Student: The target is CheW, a chemotaxis protein from Bacillota, or possibly one domain of it. Its site combines strands, neighboring loops and a helix near the chain's end.

Target: MSENQLVVFRLGGEEYGIDILVVKEIIRYRKTVKLPECPDFVEGIINYRDSIVPILDLNKRFKLGGKETGDSTRVIIVGIGGLNGRQVGFMVDEVEEVLRLDEACIEEPPETVASSMDRQFIRGVGKLEGRLIIILDIEKVLSETEKAHLQEISE

Starting minibinder: MNKEFERELEKELKRRLVDEFTEELKERGVTDPEKVKEFQRILRKQIKEFAKIVAPFAKNGPKPYLGAAKEFFGIVLEDYIEEYREEQKKKQ

Here is the predicted structure of the unmutated complex.
Amino acid sequence: MSENQLVVFRLGGEEYGIDILVVKEIIRYRKTVKLPECPDFVEGIINYRDSIVPILDLNKRFKLGGKETGDSTRVIIVGIGGLNGRQVGFMVDEVEEVLRLDEACIEEPPETVASSMDRQFIRGVGKLEGRLIIILDIEKVLSETEKAHLQEISE
Amino acid sequence: MNKEFERELEKELKRRLVDEFTEELKERGVTDPEKVKEFQRILRKQIKEFAKIVAPFAKNGPKPYLGAAKEFFGIVLEDYIEEYREEQKKKQ
């Protein structure tokens, strides 16, 4: 009977969700300072409340074909690891709402969803009133970014 | 190995940028010693954060990142000056 509160957003025409507890703020897209030698999904960095926050383009991170930045583009600022943890911004096509979802409505991702995106990033799929919401495992998304970098070093 | 490069990058950026942006701050009319010290503290903190963010991706030493760092910390300077000027307007 526990409820999950999700920030629901869009990438490439599909709905995604992340746990509201990791979300610090949702802001409008701002031009970033580009960093050389970074993967293409690293949009850049911004100055946010006296901190530097890297911005990741989730369409590129998940290889979803991409949509051009527009008026609906948002950055979801997340915090991982408590007070001294990392702050990262996720660039998404649009933020829909905060949704309460009963744990019973969360299922294993169907094969069609998993084939469009790496299954390791998916915590589950929420089903509600004809909507299918792909729930992301944010810590896995971030740790796989770090792992890919370490593999490149160790070759 | 990333930790070693991170420290090298932080050291190099502090050496190159703190005095440069401090002088520019003063040239722009912010000369109060307490404000200068506050700005320097912000700058040093964010240089450390910058180095931490880029170290996982960097392969070719600090030189490729100097341009991006100057661009970013120029924004930090402009934000600080803008905040300072707003504070001065409230005192009038």

How do they meet?

Tutor: The binder's second and third helices cover the target's hydrophobic Val33, Leu35, Ile45 and Ile52 and hydrogen-bond to its Asn47. The loop between them meets target Glu37. All structures and outcomes here are computed, with effects judged by comparing modelled interfaces rather than by measurement.

Student: What happens with binder Asn2 to Arg, Asn60 to His and Pro62 to Arg?

Tutor: Predicted affinity increases, and this variant becomes the baseline, the design that substitutions are made on and compared with. In the first helix, Arg2 rests against target Ile153, which Asn only grazed. Loop residue His60 keeps the contacts with target Glu37 and adds a backbone hydrogen bond, while Arg62 has no lasting contact. Their contributions cannot be separated.

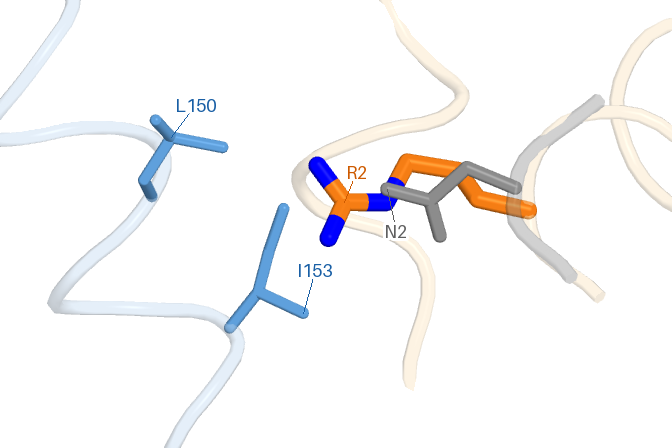
Asn2 to Arg near target Leu150 and Ile153, with the old binder laid onto the new pose, the old side chain gray, the new orange and target residues blue. Here and below, any dashes link polar atoms that lie close in one sampled model; the text follows the consensus of the predictions, so the two can differ.

Student: What about Arg2 to His, Glu49 to Leu, Lys59 to Gly and Glu71 to Pro?

Tutor: They are predicted to weaken binding greatly, leaving no reliable placement for the binder. Leu cannot reproduce the hydrogen bond from Glu49, in the second helix, to the backbone of target Ile52. Proline may also distort the third helix where Glu71 meets target Val33.

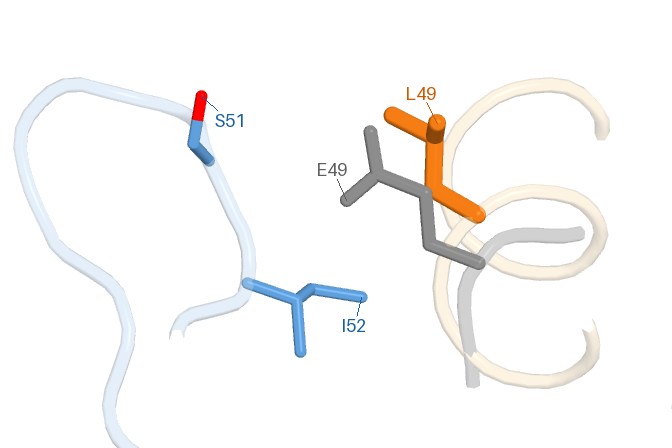
Glu49 to Leu beside target Ser51 and Ile52.

Student: And Arg2 to Lys, Glu49 to Leu, Phe50 to Tyr and Val76 to Ala?

Tutor: This is a far poorer predicted binder, with uncertain contacts. Besides repeating Leu49, it adds a hydroxyl to the ring lying against target Leu35, Ile45 and Ile52, where burying a polar group could be costly. Ala76 may also fall short of target Asn47.

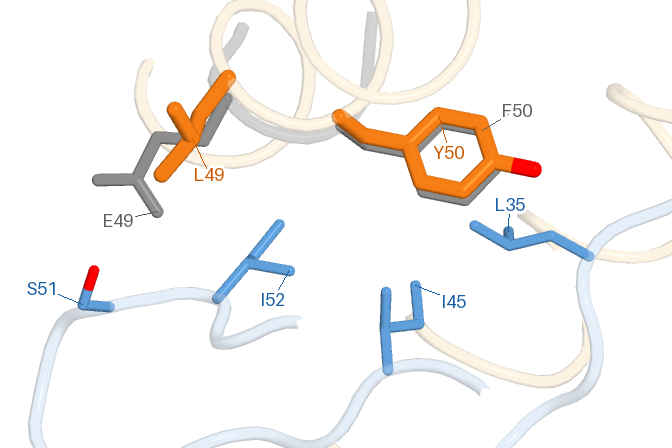
Phe50 to Tyr and Glu49 to Leu with target Leu35, Ile45, Ser51 and Ile52.

Student: How do Glu49 to Gln, Ala58 to Gly and Leu66 to Phe fare?

Tutor: Predicted affinity is about unchanged, so the baseline stays. Gln49 preserves the packing and hydrogen bond with target Ile52, suggesting that polarity matters here more than charge. Binder position 58 still only brushes target Glu37, and position 66 stays out of steady contact.

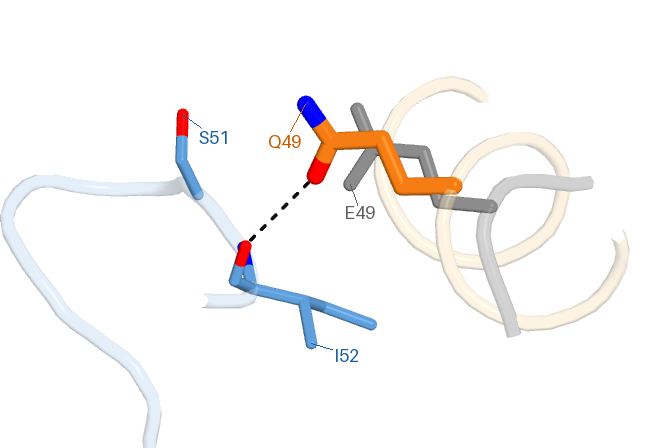
Glu49 to Gln beside target Ser51 and Ile52.

Student: What about Pro64 to Lys and Phe72 to Leu, in the third helix?

Tutor: The pair is expected to hurt. Lys64 trades packing against target Pro36 for a salt bridge to Glu37. Leu72 still reaches target Val33, Ile45 and Ile52 but loses Ile46 and Asn47, and binder Phe50 loses Ile52. The lost packing may outweigh the charge pairing.

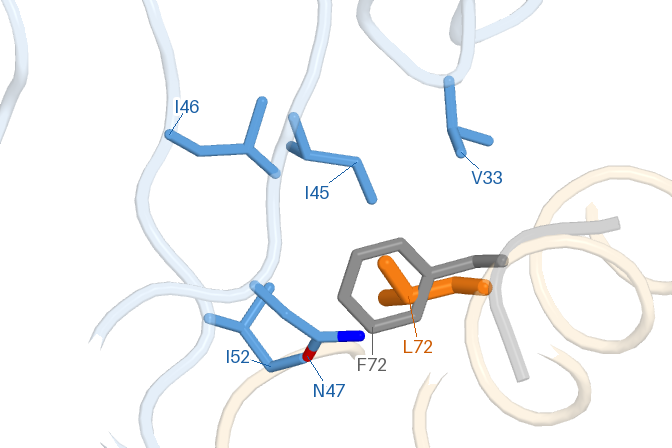
Phe72 to Leu among target Val33, Ile45, Ile46, Asn47 and Ile52.

Student: And Glu6 to Ile, Gln46 to Lys and Ala58 to Gly?

Tutor: Predicted binding holds about level. In the second helix, Lys46 keeps Gln's hydrogen bond to target Asn47 and bonds to the target backbone at Arg49 and Ser51 instead of Asp50. Neighboring binder Lys45 loses its hydrogen bonds, perhaps offsetting any gain. Ile6 and Gly58 make no stable contact.

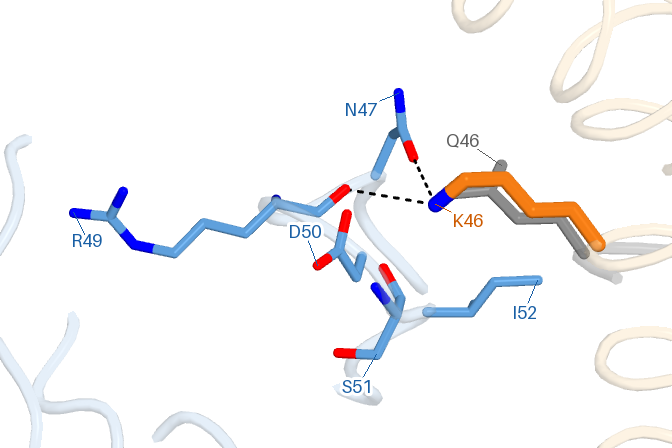
Gln46 to Lys with target Asn47 and Arg49 through Ile52.

Student: What comes of Ile42 to Glu, Gln46 to Asn, Tyr65 to Phe and Glu71 to Ile?

Tutor: Predicted affinity decreases sharply, and no dependable complex emerges. Glu42 could repel target Asp50, and the shorter Asn46 may not reach target Asn47. Phe65 lacks the hydroxyl with which Tyr can hydrogen-bond to the target's Pro36 backbone and Glu37.

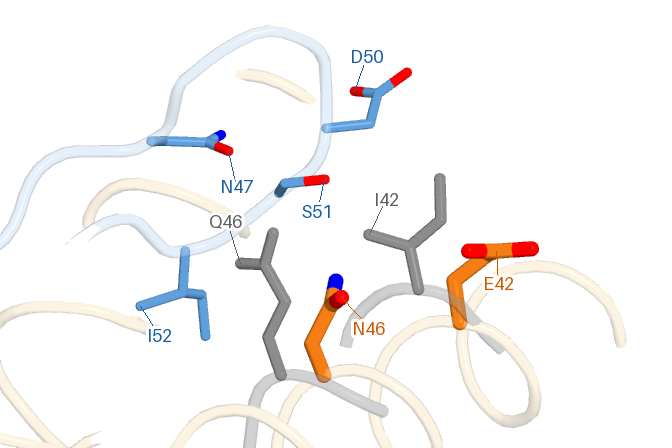
Gln46 to Asn and Ile42 to Glu near target Asn47, Asp50, Ser51 and Ile52.

Student: How about Arg2 to Val, Phe57 to Tyr, Lys59 to His and Val76 to Tyr?

Tutor: The variant is predicted to bind much more weakly, with its position unresolved. Phe57 lay against target Glu37, Cys38, Pro39 and His149, where a hydroxyl may fit badly. His59 might disturb the hold on target Glu37, and Tyr76 could crowd target Asn47.

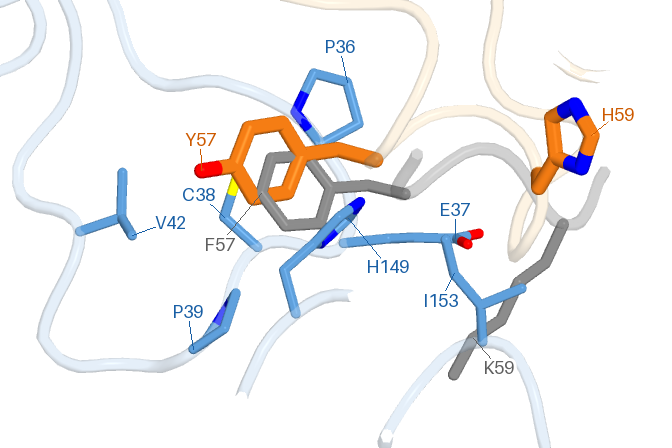
Phe57 to Tyr and Lys59 to His near target Glu37, Cys38, Pro39 and His149.

Student: What if Glu49 to Gln accompanies Pro64 to Lys?

Tutor: There is no clear change in predicted affinity. Gln49 again retains the contacts with target Ile52. Lys64 lies against target Pro36, as proline did, and reaches Glu37 without forming a salt bridge.

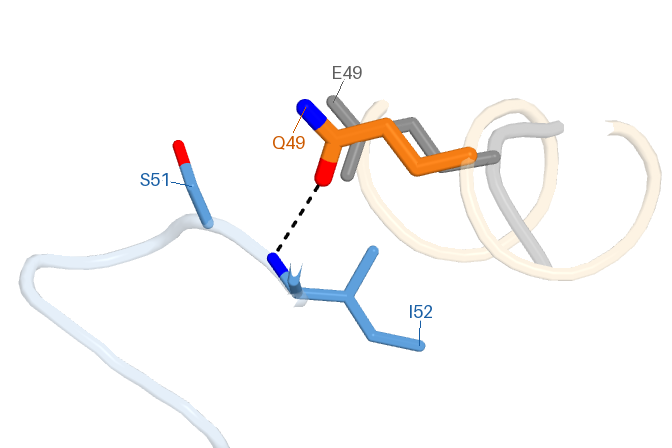
Glu49 to Gln next to target Ser51 and Ile52.

Student: And Gln46 to Met, Glu49 to Pro, Ala68 to Gly and Val76 to Phe?

Tutor: These are expected to hurt badly, and the modelled arrangement is unreliable. Met46 and Pro49 remove polar groups that bonded to target Asn47 and the backbone of Asp50 and Ile52. Proline and glycine may also destabilize their helices.

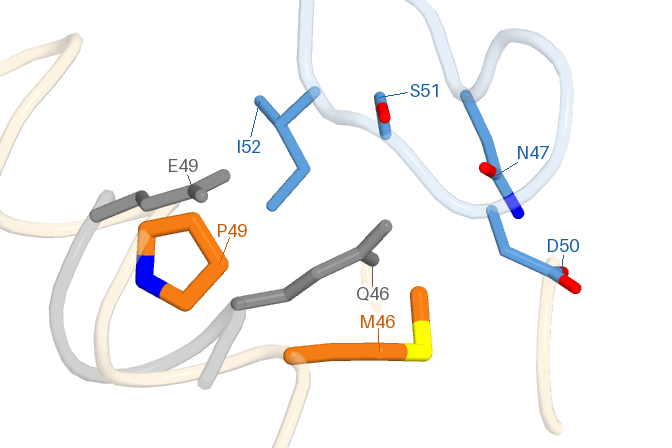
Gln46 to Met and Glu49 to Pro with target Asn47, Asp50, Ser51 and Ile52.

Student: What about Glu49 to Leu, Val54 to Glu, Ala68 to Val and Glu71 to Arg?

Tutor: Binding is predicted to weaken severely, with no trustworthy interface. Glu54 puts a charge where Val touched the target's hydrophobic Leu35, a plausible penalty. Leu49 is again suspect, though it always comes with other substitutions.

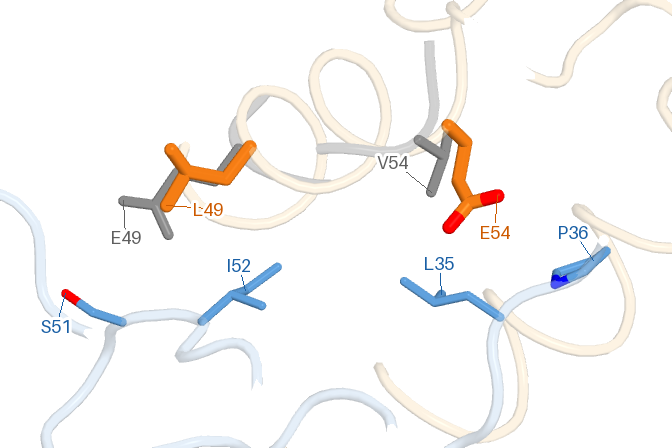
Glu49 to Leu and Val54 to Glu, laid onto the baseline's pose, near target Leu35, Pro36, Ser51 and Ile52.

Student: And Lys59 to Glu with Glu71 to Met?

Tutor: Predicted affinity decreases steeply, and the binder cannot be placed with confidence. Lys59 sat against target Glu37, so reversing its charge may cause repulsion. Met71, replacing a residue that touched target Val33, could also contribute.

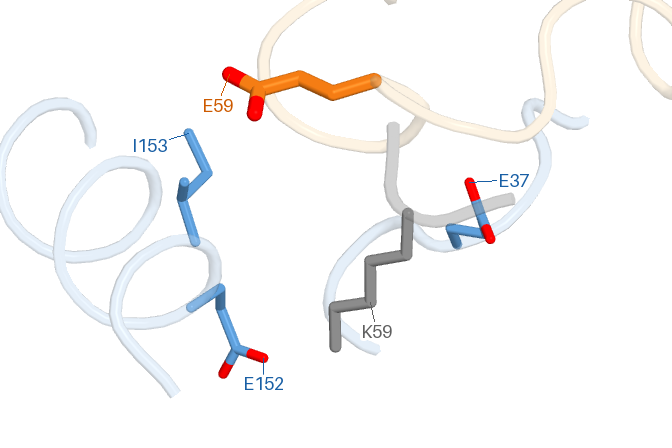
Lys59 to Glu, laid onto the baseline's pose, near target Glu37, Glu152 and Ile153.

Student: How do Glu6 to Ile, Glu49 to Gln and Pro64 to Lys combine?

Tutor: The variant is predicted to bind about as tightly as the baseline. Gln49 holds target Ile52, Lys64 forms a salt bridge with target Glu37, and Ile6 has no regular partner. Contacts lost by binder Arg2 and Lys45 may cancel any benefit.

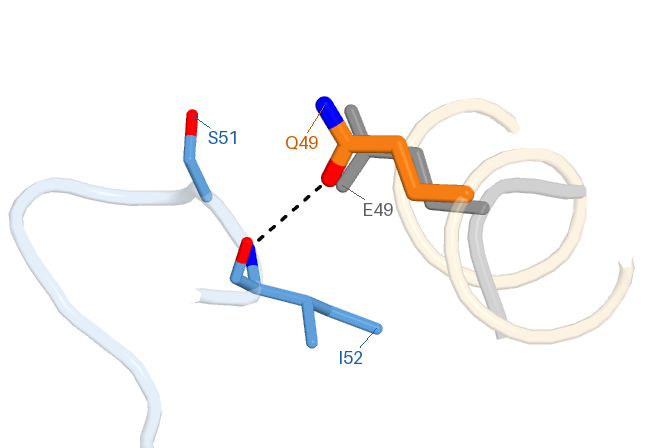
Glu49 to Gln alongside target Ser51 and Ile52.

Student: What about Glu49 to Gln, Pro56 to Ile, Pro64 to Lys and Phe72 to Leu?

Tutor: Together they are predicted to strengthen binding, and all enter the baseline. Ile56 touches target Glu146, whereas proline touched Ile153. Gln49 adds packing against target Ser51, Lys64 pairs with target Glu37, and binder Ile53 gains target Ile45 and Pro54, although Leu72 again covers less than Phe.

Lys64 with Leu72 was expected to hurt, and Gln49 with Lys64 looked neutral. That points to Ile56, perhaps because removing proline relaxes the second helix, but its effect alone is unknown.

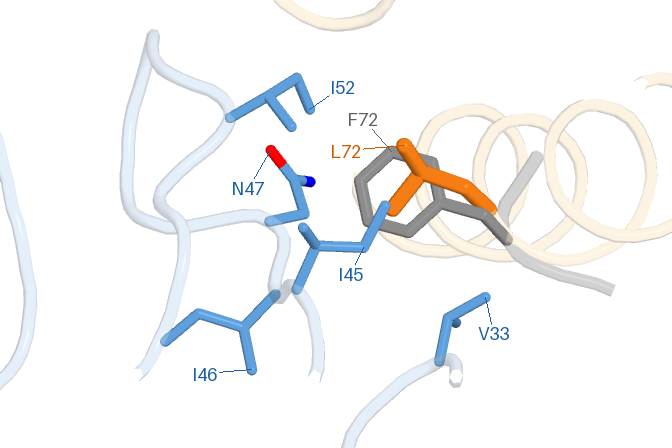
Phe72 to Leu with target Val33, Ile45, Ile46, Asn47 and Ile52.

Student: From there, what do Gln46 to Lys and Ala58 to Gly do?

Tutor: They give a better predicted binder, which becomes the baseline. Lys46 keeps the hydrogen bond to target Asn47, switches its backbone partner from Asp50 to Arg49, and adds packing against Asp50 and Ser51. Its positive charge may suit that aspartate. Gly58 gives up a backbone hydrogen bond to target His149. These substitutions looked neutral alongside Ile6 on the earlier baseline, so context appears to matter.

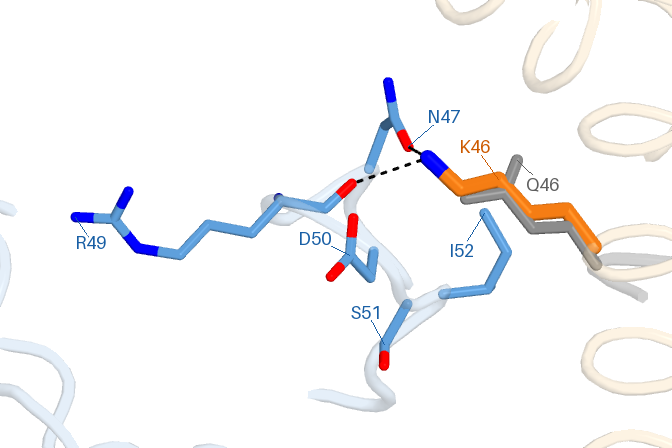
Gln46 to Lys beside target Asn47 and Arg49 through Ile52.

Student: And Lys46 to Leu, Gly58 to Ala and Leu72 to Ala?

Tutor: This variant is predicted to bind far more weakly. Leu46 loses the hydrogen bonds to target Asn47 and Arg49, while Ala72 keeps target Val33 but loses Ile45 and Ile52. Binder Val76 and Asp79 also let go of Asn47. Ala58 regains its bond to target His149, so the other substitutions seem likelier causes.

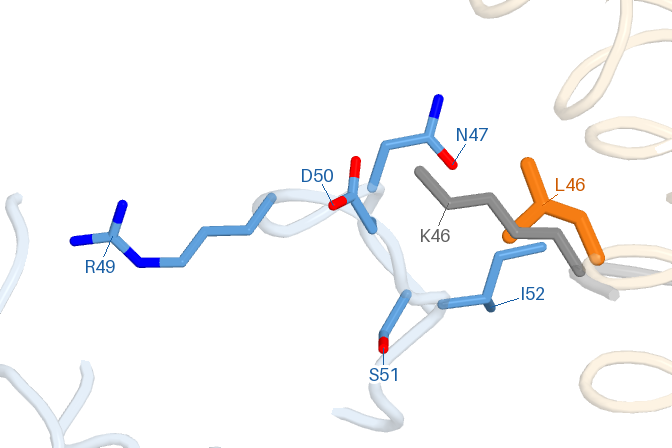
Lys46 to Leu near target Asn47 and Arg49 through Ile52.

Student: What about Lys46 to Gln, Gln49 to Glu, Lys64 to Pro and Leu72 to Phe?

Tutor: Predicted affinity decreases, so the baseline stands. Phe72 recovers target Ile46 and Asn47, but Pro64 forfeits the salt bridge to target Glu37. Gln46 no longer packs against target Ile52, nor Glu49 against Ser51. The ring's wider coverage apparently does not compensate.

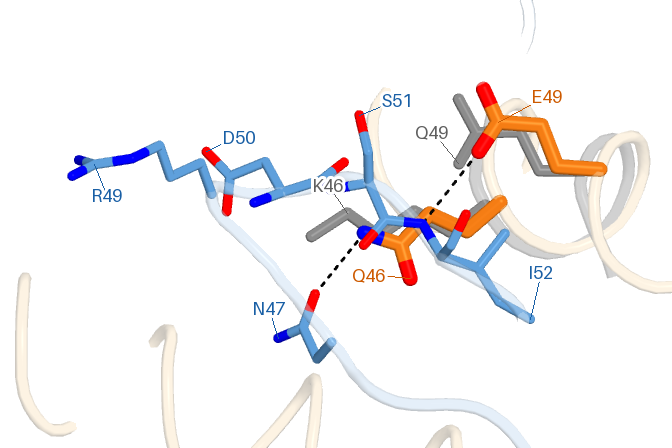
Lys46 to Gln and Gln49 to Glu with target Asn47 and Arg49 through Ile52.

Student: Which design comes out best overall?

Tutor: The baseline carrying Arg2, Lys46, Gln49, Ile56, Gly58, His60, Arg62, Lys64 and Leu72. It is predicted to bind far more tightly than the start, with a confidently modelled interface.

Its sequence: MRKEFERELEKELKRRLVDEFTEELKERGVTDPEKVKEFQRILRKKIKQFAKIVAIFGKHGRKKYLGAAKELFGIVLEDYIEEYREEQKKKQ

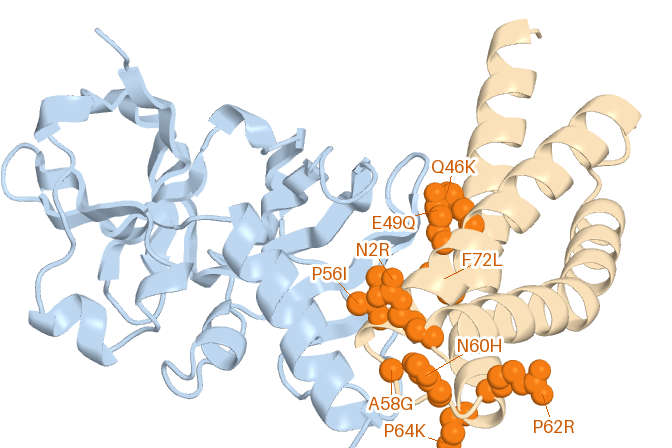
The whole final complex, with the target pale blue, the binder pale orange and side chains that differ from the start as orange spheres.

Student: So what does this target want from a binder?

Tutor: The predictions favor a hydrophobic center, with binder Phe50, Ile53, Phe57 and Leu72 covering target Val33, Leu35, Val42, Ile45, Ile52 and Pro54. Beside it, they favor long polar side chains: Lys46 for target Asn47 and the Arg49 backbone, and Gln or Glu at 49 for the target's Ile52 backbone. Binder Val76 and Asp79 also hold Asn47. Target Glu37 appears to suit Lys at binder positions 59 and 64, with Tyr65 bonding to the adjacent Pro36 backbone. In this setting, Ile seems preferable to proline at binder position 56.

They argue against new helical prolines, nonpolar residues at binder positions 46 and 49, a tiny side chain at 72, polar groups in the hydrophobic center, and acids facing target Glu37 or Asp50. Every variant replacing binder Lys59, Glu71 or Val76 is also a far poorer predicted binder. These substitutions all come in groups, so each individual preference remains an inference.